Minibinder Substitutions at the Surface of UPF0310 Protein FHX73_112749

Our target is the UPF0310 protein FHX73_112749, from Actinomycetes.

Target sequence: MKHWLGVVCREHVERGRRLGIAQLGHGRRPPLARLSAGDWLVYYSPRTRLRDGEPLQAFTALAEVADETIWQADEGDFKPHRRRVHYRPTTDAPIAGLRHALHLTAEPNWGYQLRRGLIELTEGDFALIRAAMTGPTREEPFAHDRT

Starting minibinder: QISYEEFIEELLSLVSNSNAQNYEAKLKEFFERFRKLLSGRGSKKEAKTEIRRMFYVAAYLLSRRLNPEDGEIDLKKGESIADSALNAADQ

Backbone model:
Amino acid sequence: MKHWLGVVCREHVERGRRLGIAQLGHGRRPPLARLSAGDWLVYYSPRTRLRDGEPLQAFTALAEVADETIWQADEGDFKPHRRRVHYRPTTDAPIAGLRHALHLTAEPNWGYQLRRGLIELTEGDFALIRAAMTGPTREEPFAHDRT
Amino acid sequence: QISYEEFIEELLSLVSNSNAQNYEAKLKEFFERFRKLLSGRGSKKEAKTEIRRMFYVAAYLLSRRLNPEDGEIDLKKGESIADSALNAADQ
Repeated sequence: MKHWLGVVCREHVERGRRLGIAQLGHGRRPPLARLSAGDWLVYYSPRTRLRDGEPLQAFTALAEVADETIWQADEGDFKPHRRRVHYRPTTDAPIAGLRHALHLTAEPNWGYQLRRGLIELTEGDFALIRAAMTGPTREEPFAHDRT
Repeated sequence: QISYEEFIEELLSLVSNSNAQNYEAKLKEFFERFRKLLSGRGSKKEAKTEIRRMFYVAAYLLSRRLNPEDGEIDLKKGESIADSALNAADQ
């Protein structure tokens, strides 16, 4: 079982979530072929949209690879390769708050690794990112219970 | 012997059960236990690195819970918590 970081803008993450799929590297097959059933995939989104979005720089999804099947979808002029994944409920976790905790971000120029589009994470980095994405959020009754 | 994953689960439970009045005391107590568990294990440098990593994640989780509008870590609060834990680890 391996843990992966995929680099995908938020708009495409949300589409993949709705479809229950993973799509990487502009729809190419080779990145998906590196995954195995039971592997974990964390998405990092540098931007909200590919061309006209805003900076986001957050971990935006967590999914488990469902099986070994890779297929080619038909979206007209675009025929992306896809893989089935099961998404977990998460909240966005900005990478800035985790930079001091991750091996991924230990080097000053860590951003160059993100250009690979798919990176293997250490087990420790995965555990920290998962904790940040699944931890308690603002919707809990807390210090605001004052009259 | 506590695994890294079990320690993360304890931290998440701690954050869920904390409030604005008690989170600093609970976090300090938790990391005192963690520091003691790491003493006599591995190199001193590796132990400090793990303590620092855990404190930044803890600061992130608590800042997010205590400052929900922003969704980002409070860097001043996170640095203060981390500095306190690192100073305790050096004693």

Every structure and binding outcome here comes from computation rather than experiment.

Candidate 1. We begin with A20S, Y60E, L61A and L66V. The binder's Tyr60, in helix 3, rests on target Ala93, Pro94 and Ala132. Its Leu66 lies against target Phe142, which Ala20 just grazes, and Leu61 brushes target Ala131, Ala132 and Gly135. The predicted outcome for target engagement is a loss, with no reliable pose. Trading nonpolar bulk for smaller or charged groups may be responsible. The starting design remains our baseline.

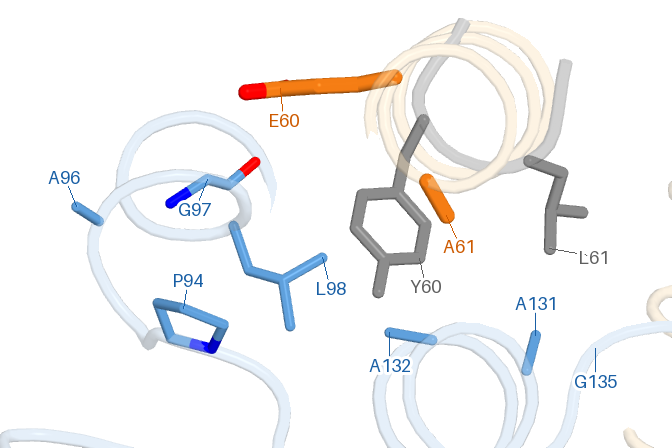
Y60E and L61A near target Pro94, Gly97 and Ala132, with old side chains gray, new ones orange and target residues blue. Only one of the repeated predictions is pictured each time, with dashes for its possible hydrogen bonds; the description keeps to bonds found in a majority of the models.

Candidate 2. Next is A20I alone, at the helix 2 alanine that grazes target Phe142. With A20I, the binder is predicted to grip the target far better, and this becomes the baseline. Ile20 makes no steady target contact, so its effect is probably indirect. The pose shifts: binder Tyr4 gains packing on target His103, Val57 on Ala101, and Arg64 on Ala132. Binder Val15 leaves target Pro136, and Arg53 gives up its salt bridge to Asp125 and its hydrogen bond to the Ala101 backbone.

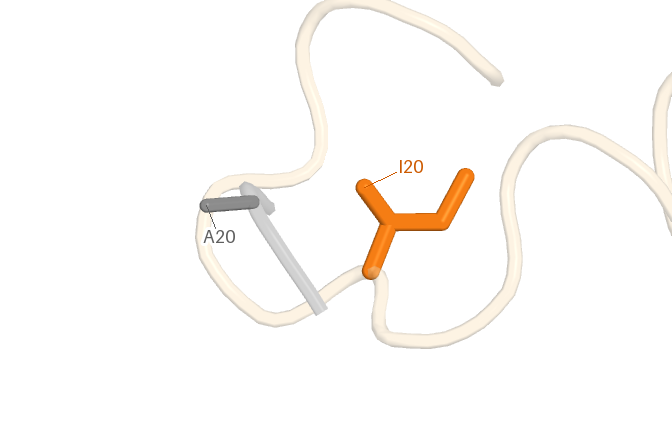
A20I, with the old binder laid onto the new pose and no target residue close enough to draw.

Candidate 3. R53M replaces a helix 3 arginine that lies against target Ala101 and His103 and hydrogen-bonds to the histidine. Predicted binding deteriorates sharply versus the baseline, and no dependable pose emerges. Methionine is long and flexible but cannot donate a hydrogen bond, so the arginine's guanidinium tip probably matters.

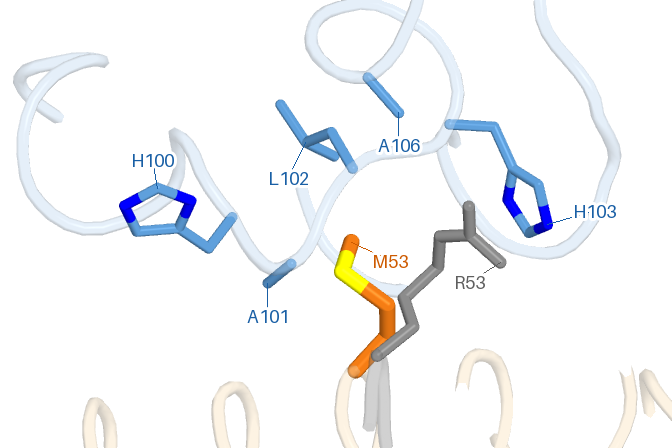
R53M laid onto the earlier pose, near target Ala101 and His103.

Candidate 4. R53K revisits that contact with target Ala101 and His103, while L75F changes a helix 4 leucine that skims target Gly97. This variant is predicted to bind much less strongly, and its placement is uncertain. Lysine keeps the charge but lacks arginine's flat, branched tip, which may suit the histidine ring. The bulkier Phe75 could also be at fault.

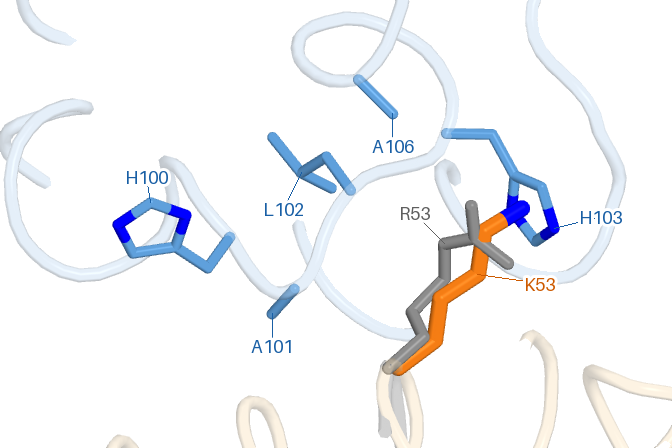
R53K laid onto the earlier pose, beside target Ala101 and His103.

Candidate 5. Now we combine E5D, S16N, Y60L and R64K. In helix 1, Glu5 touches the like-charged target Glu123, and Ser16 brushes Pro136. In the shifted pose, binder Tyr60 covers target Gly97, Leu98 and Ala132, while Arg64 hydrogen-bonds to the backbone of Ala131 and Ala132 and leans on Ala132 and Pro136. Against the baseline, this variant loses heavily on predicted affinity. With no trustworthy pose, we can only suspect the changes to the two large helix 3 side chains.

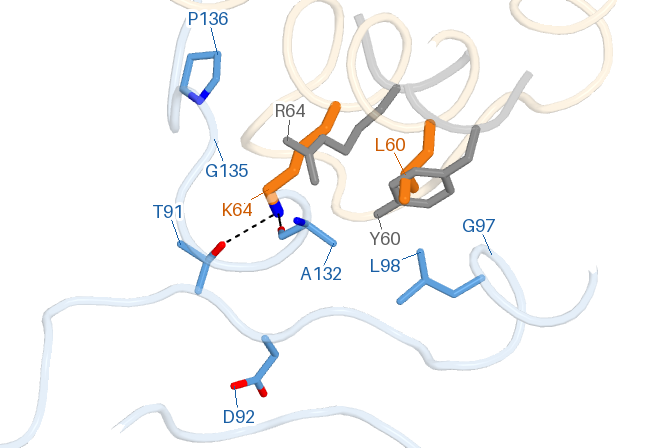
R64K and Y60L near target Gly97, Leu98, Ala132 and Pro136.

Candidate 6. Here we have S16A, R53A, P68V and D70E. Binder Ser16 grazes target Pro136, Arg53 holds Ala101 and His103, and the loop residues Pro68 and Asp70 have no lasting target contact. The computed outcome is a large loss of engagement, without a settled pose. Alanine removes both the reach and the hydrogen bonding of Arg53, making it the likeliest cause among the four.

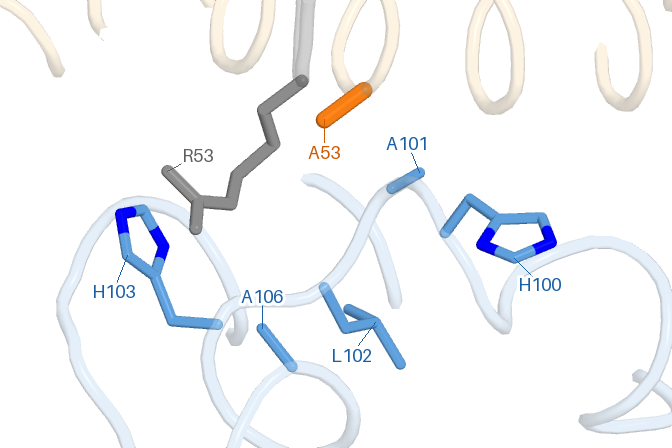
R53A laid onto the earlier pose, facing target Ala101 and His103.

Candidate 7. E50S and Y56T both fall in helix 3, where Glu50 hydrogen-bonds to target His103 and Tyr56 rests on His100 and Ala101. With this pair, the binder is expected to grip far worse, and it finds no convincing position. Serine may be too short to reach His103, and threonine offers no ring to lay against His100. We cannot separate their effects.

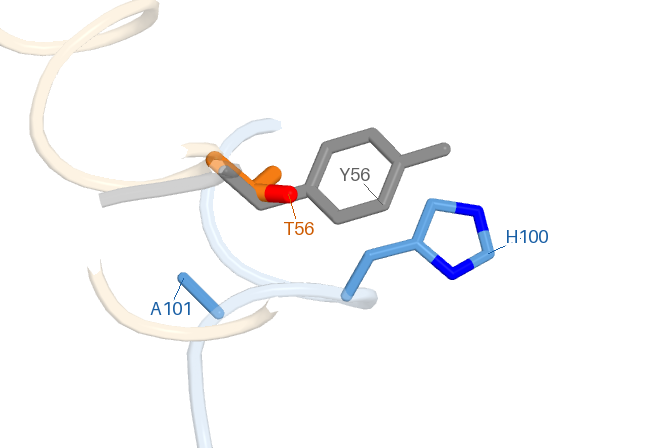
Y56T laid onto the earlier pose, near target His100 and Ala101.

Candidate 8. R64K now appears alone, at the arginine that bonds to the backbone of target Ala131 and Ala132. Modelled binding falls steeply versus the baseline, leaving no reliable pose. Positive charge is evidently not enough. Near the end of a target helix, backbone carbonyls are exposed, and arginine can probably span them in a way that lysine's single amino group cannot.

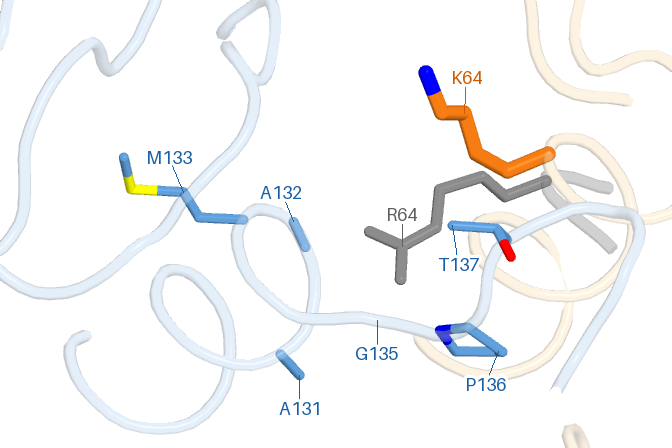
R64K near target Ala131, Ala132, Gly135 and Pro136.

Candidate 9. We move to E5Q, L12Y, Y56H and P68H. Binder Glu5 meets target Glu123, Leu12 sits on Ala131, Tyr56 lies over His100 and Ala101, and Pro68 has no steady partner. This variant is expected to bind less strongly. Gln5, Tyr12 and His56 all keep their predecessors' packing partners, and His68 just reaches target Arg138, but binder Val57 loses target Ala101. That may reflect a looser fit, though the contacts point to no single substitution.

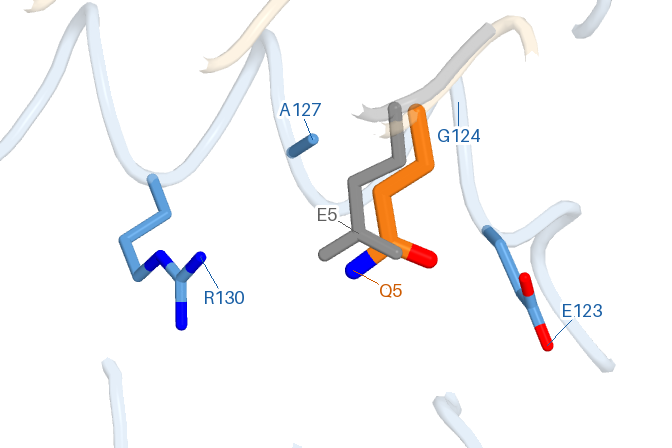
E5Q near target Glu123, Ala127 and Arg130.

Candidate 10. R53I and L75E alter the binder arginine on target Ala101 and His103 and the leucine skimming Gly97. Against the baseline, the pair loses by a wide margin on predicted affinity, with no credible pose. Like methionine, isoleucine cannot hydrogen-bond to His103, which may be the cost, although the new charge at position 75 could contribute.

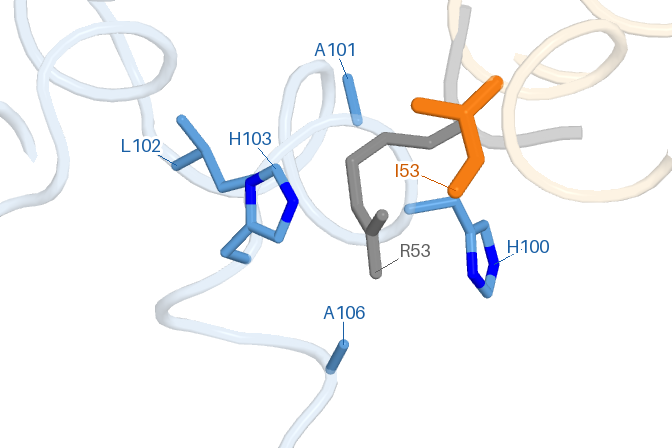
R53I laid onto the earlier pose, alongside target Ala101 and His103.

Candidate 11. Y4F and E9Q are both in helix 1. Tyr4 nestles against target His103 and Gly124, and Glu9 forms a salt bridge with Arg130. The predicted outcome is a large loss, and the binder's position is unresolved. One substitution removes a hydroxyl and the other a charge, but we cannot tell which matters.

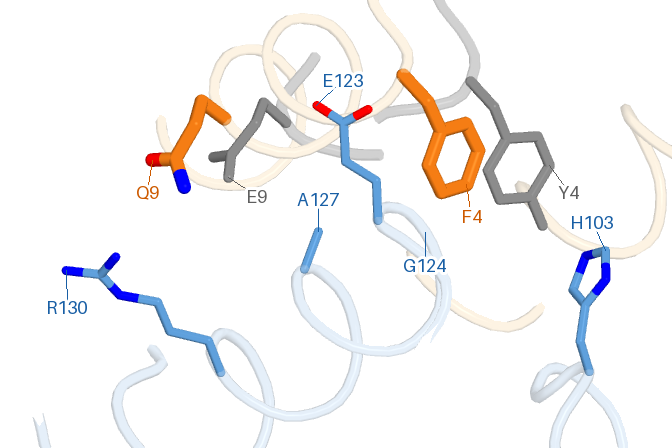
Y4F and E9Q near target His103, Gly124 and Arg130.

Candidate 12. Consider E5I, E9Q, Y56I and Y60N. The binder's glutamates face target Glu123 and Arg130, while Tyr56 covers His100 and Ala101, and Tyr60 covers Gly97, Leu98 and Ala132. With these substitutions, the modelled grip is far worse, and no pose is dependable. Removing both rings plausibly strips away much of helix 3's contact surface.

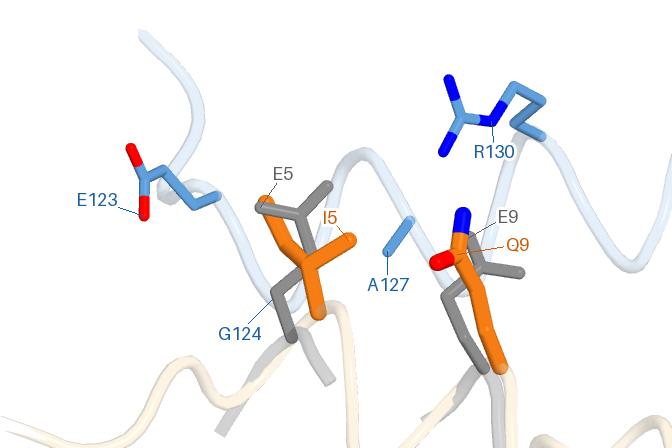
E5I and E9Q laid onto the earlier pose, near target Glu123 and Arg130.

Candidate 13. E9I replaces the binder's salt-bridge partner for target Arg130, and S16E replaces the serine brushing Pro136. Predicted binding improves over the baseline, so we carry both forward. Ile9 has no steady contact, while Glu16 now packs against target Pro136. The pose shifts, and binder Arg64 trades packing on target Ala132 for Gly135. Glutamate's longer reach may help, although the pair is not separated. We do learn that the salt bridge is dispensable in this setting.

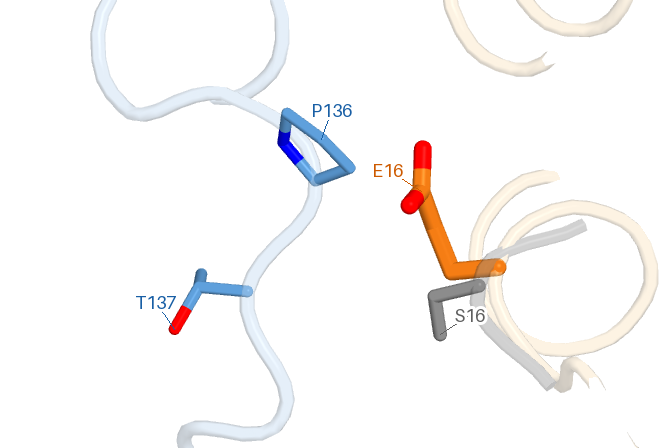
S16E beside target Pro136 and Thr137.

Candidate 14. Q1M changes the binder's first residue, a loop glutamine without steady target contact. This variant is predicted to bind much less strongly, and no reliable pose remains. The contacts do not explain this, which cautions us against reading specific chemistry into every lost pose.

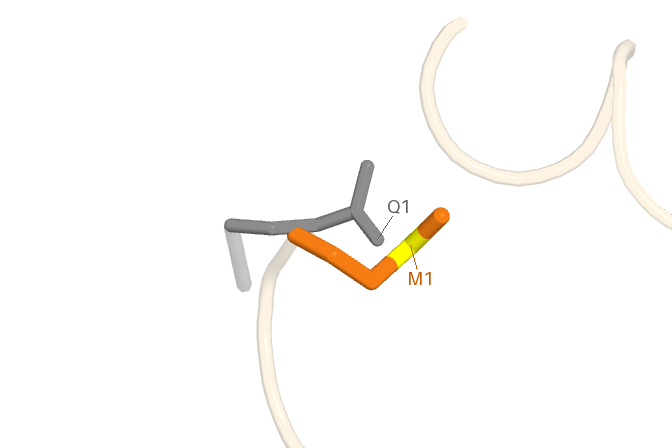
Q1M laid onto the earlier pose, with no target residue close enough to draw.

Candidate 15. Now come E5A, I9E, G40K and E69D. Binder Glu5 still sits against target Glu123, while Ile9, Gly40 in helix 2 and Glu69 in a loop have no stable partners. Against the baseline, this variant wins on predicted affinity and takes its place. Ala5 touches Glu123 without a like charge, and the restored Glu9 bridges to Arg130 again. Lys40 and Asp69 make no steady contact. Better charge matching is a plausible reason, but no substitution can claim the credit alone.

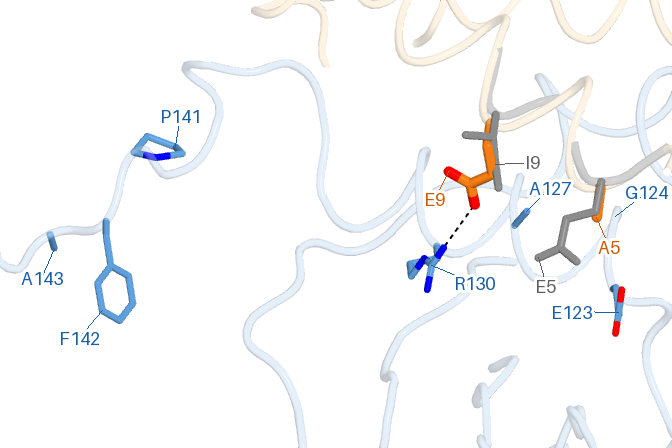
E5A and I9E near target Glu123, Ala127 and Arg130.

Candidate 16. E9S, L12P, R53E and Y56F replace the binder residues on target Arg130, on Ala131, on Ala101 and His103, and on His100 and Ala101, respectively. The computed outcome is a large loss, with no settled pose. Proline may disrupt helix 1, and reversing the charge at position 53 probably spoils the arginine's contact. We learn little about Phe56 itself.

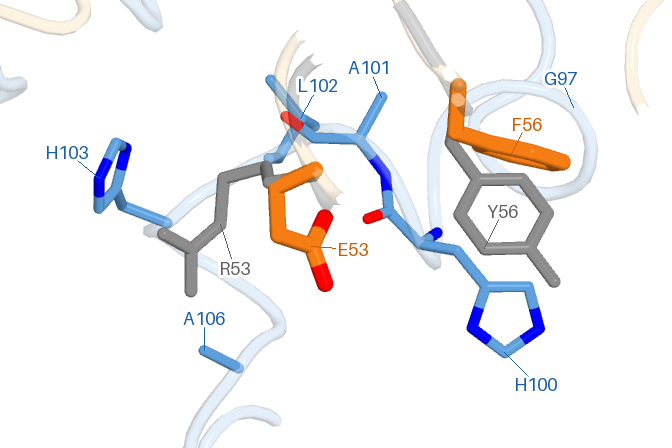
R53E and Y56F laid onto the earlier pose, near target His100, Ala101 and His103.

Candidate 17. Y60V changes only the helix 3 tyrosine over target Gly97, Leu98 and Ala132. With Y60V, the binder is predicted to grip far worse and has no convincing placement. Valine is nonpolar but probably too short to cover this patch. The losses in candidates carrying glutamate, leucine or asparagine here also fit a need for a broad ring.

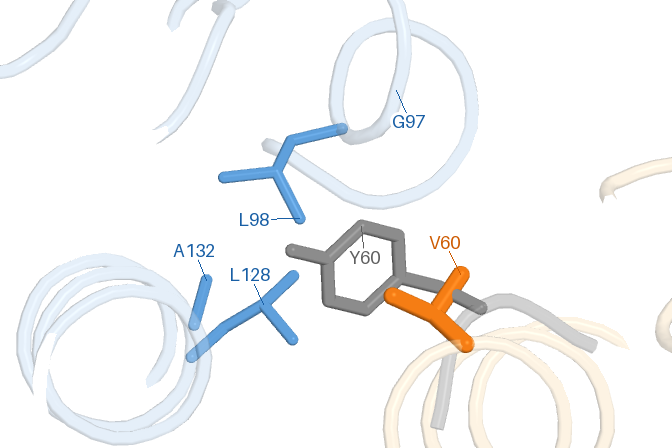
Y60V near target Gly97, Leu98, Leu128 and Ala132.

Our best design is candidate 15, with far stronger predicted binding than the start and a confidently modelled interface. It carries E5A, S16E, A20I, G40K and E69D, with position 9 back to glutamate.

Final sequence: QISYAEFIEELLSLVENSNIQNYEAKLKEFFERFRKLLSKRGSKKEAKTEIRRMFYVAAYLLSRRLNPDDGEIDLKKGESIADSALNAADQ

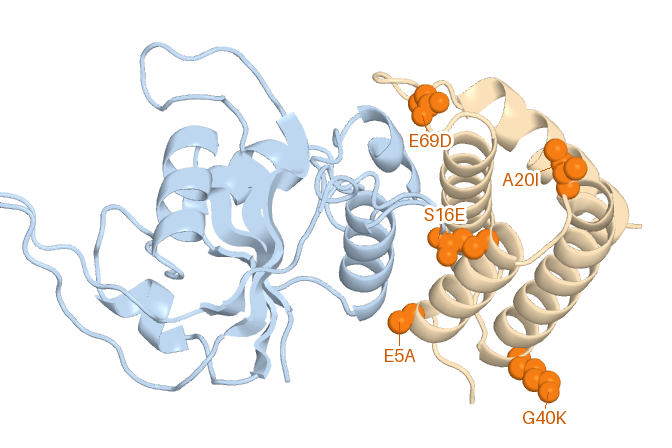
The final complex, with the target pale blue, the binder pale orange and side chains that differ from the start as orange spheres.

So what does this target want? In binder helix 3, the predictions favor arginine at 53 against target Ala101 and His103, a broad tyrosine ring at 60 over Gly97, Leu98 and Ala132, and arginine at 64 bonding to the Ala132 backbone. Each has single-substitution evidence behind it. Less directly, they support keeping Glu50 at target His103, Tyr56 on His100 and Ala101, and Val57 on Ala101 and Leu128.

In helix 1, the favored design places Tyr4 on target His103 and Gly124, Ile8 on Gly124, Ala127 and Leu128, and Leu12 on Ala131. It sets a small, neutral Ala5 beside target Glu123, Glu9 opposite Arg130, and Glu16 against Pro136, though these arise only in combinations. Isoleucine at 20 brings a large predicted gain without steady target contact.

The predictions argue against replacing Arg53 or Arg64, even with lysine, against shrinking Tyr60, and against assuming that a residue outside the interface is free to change.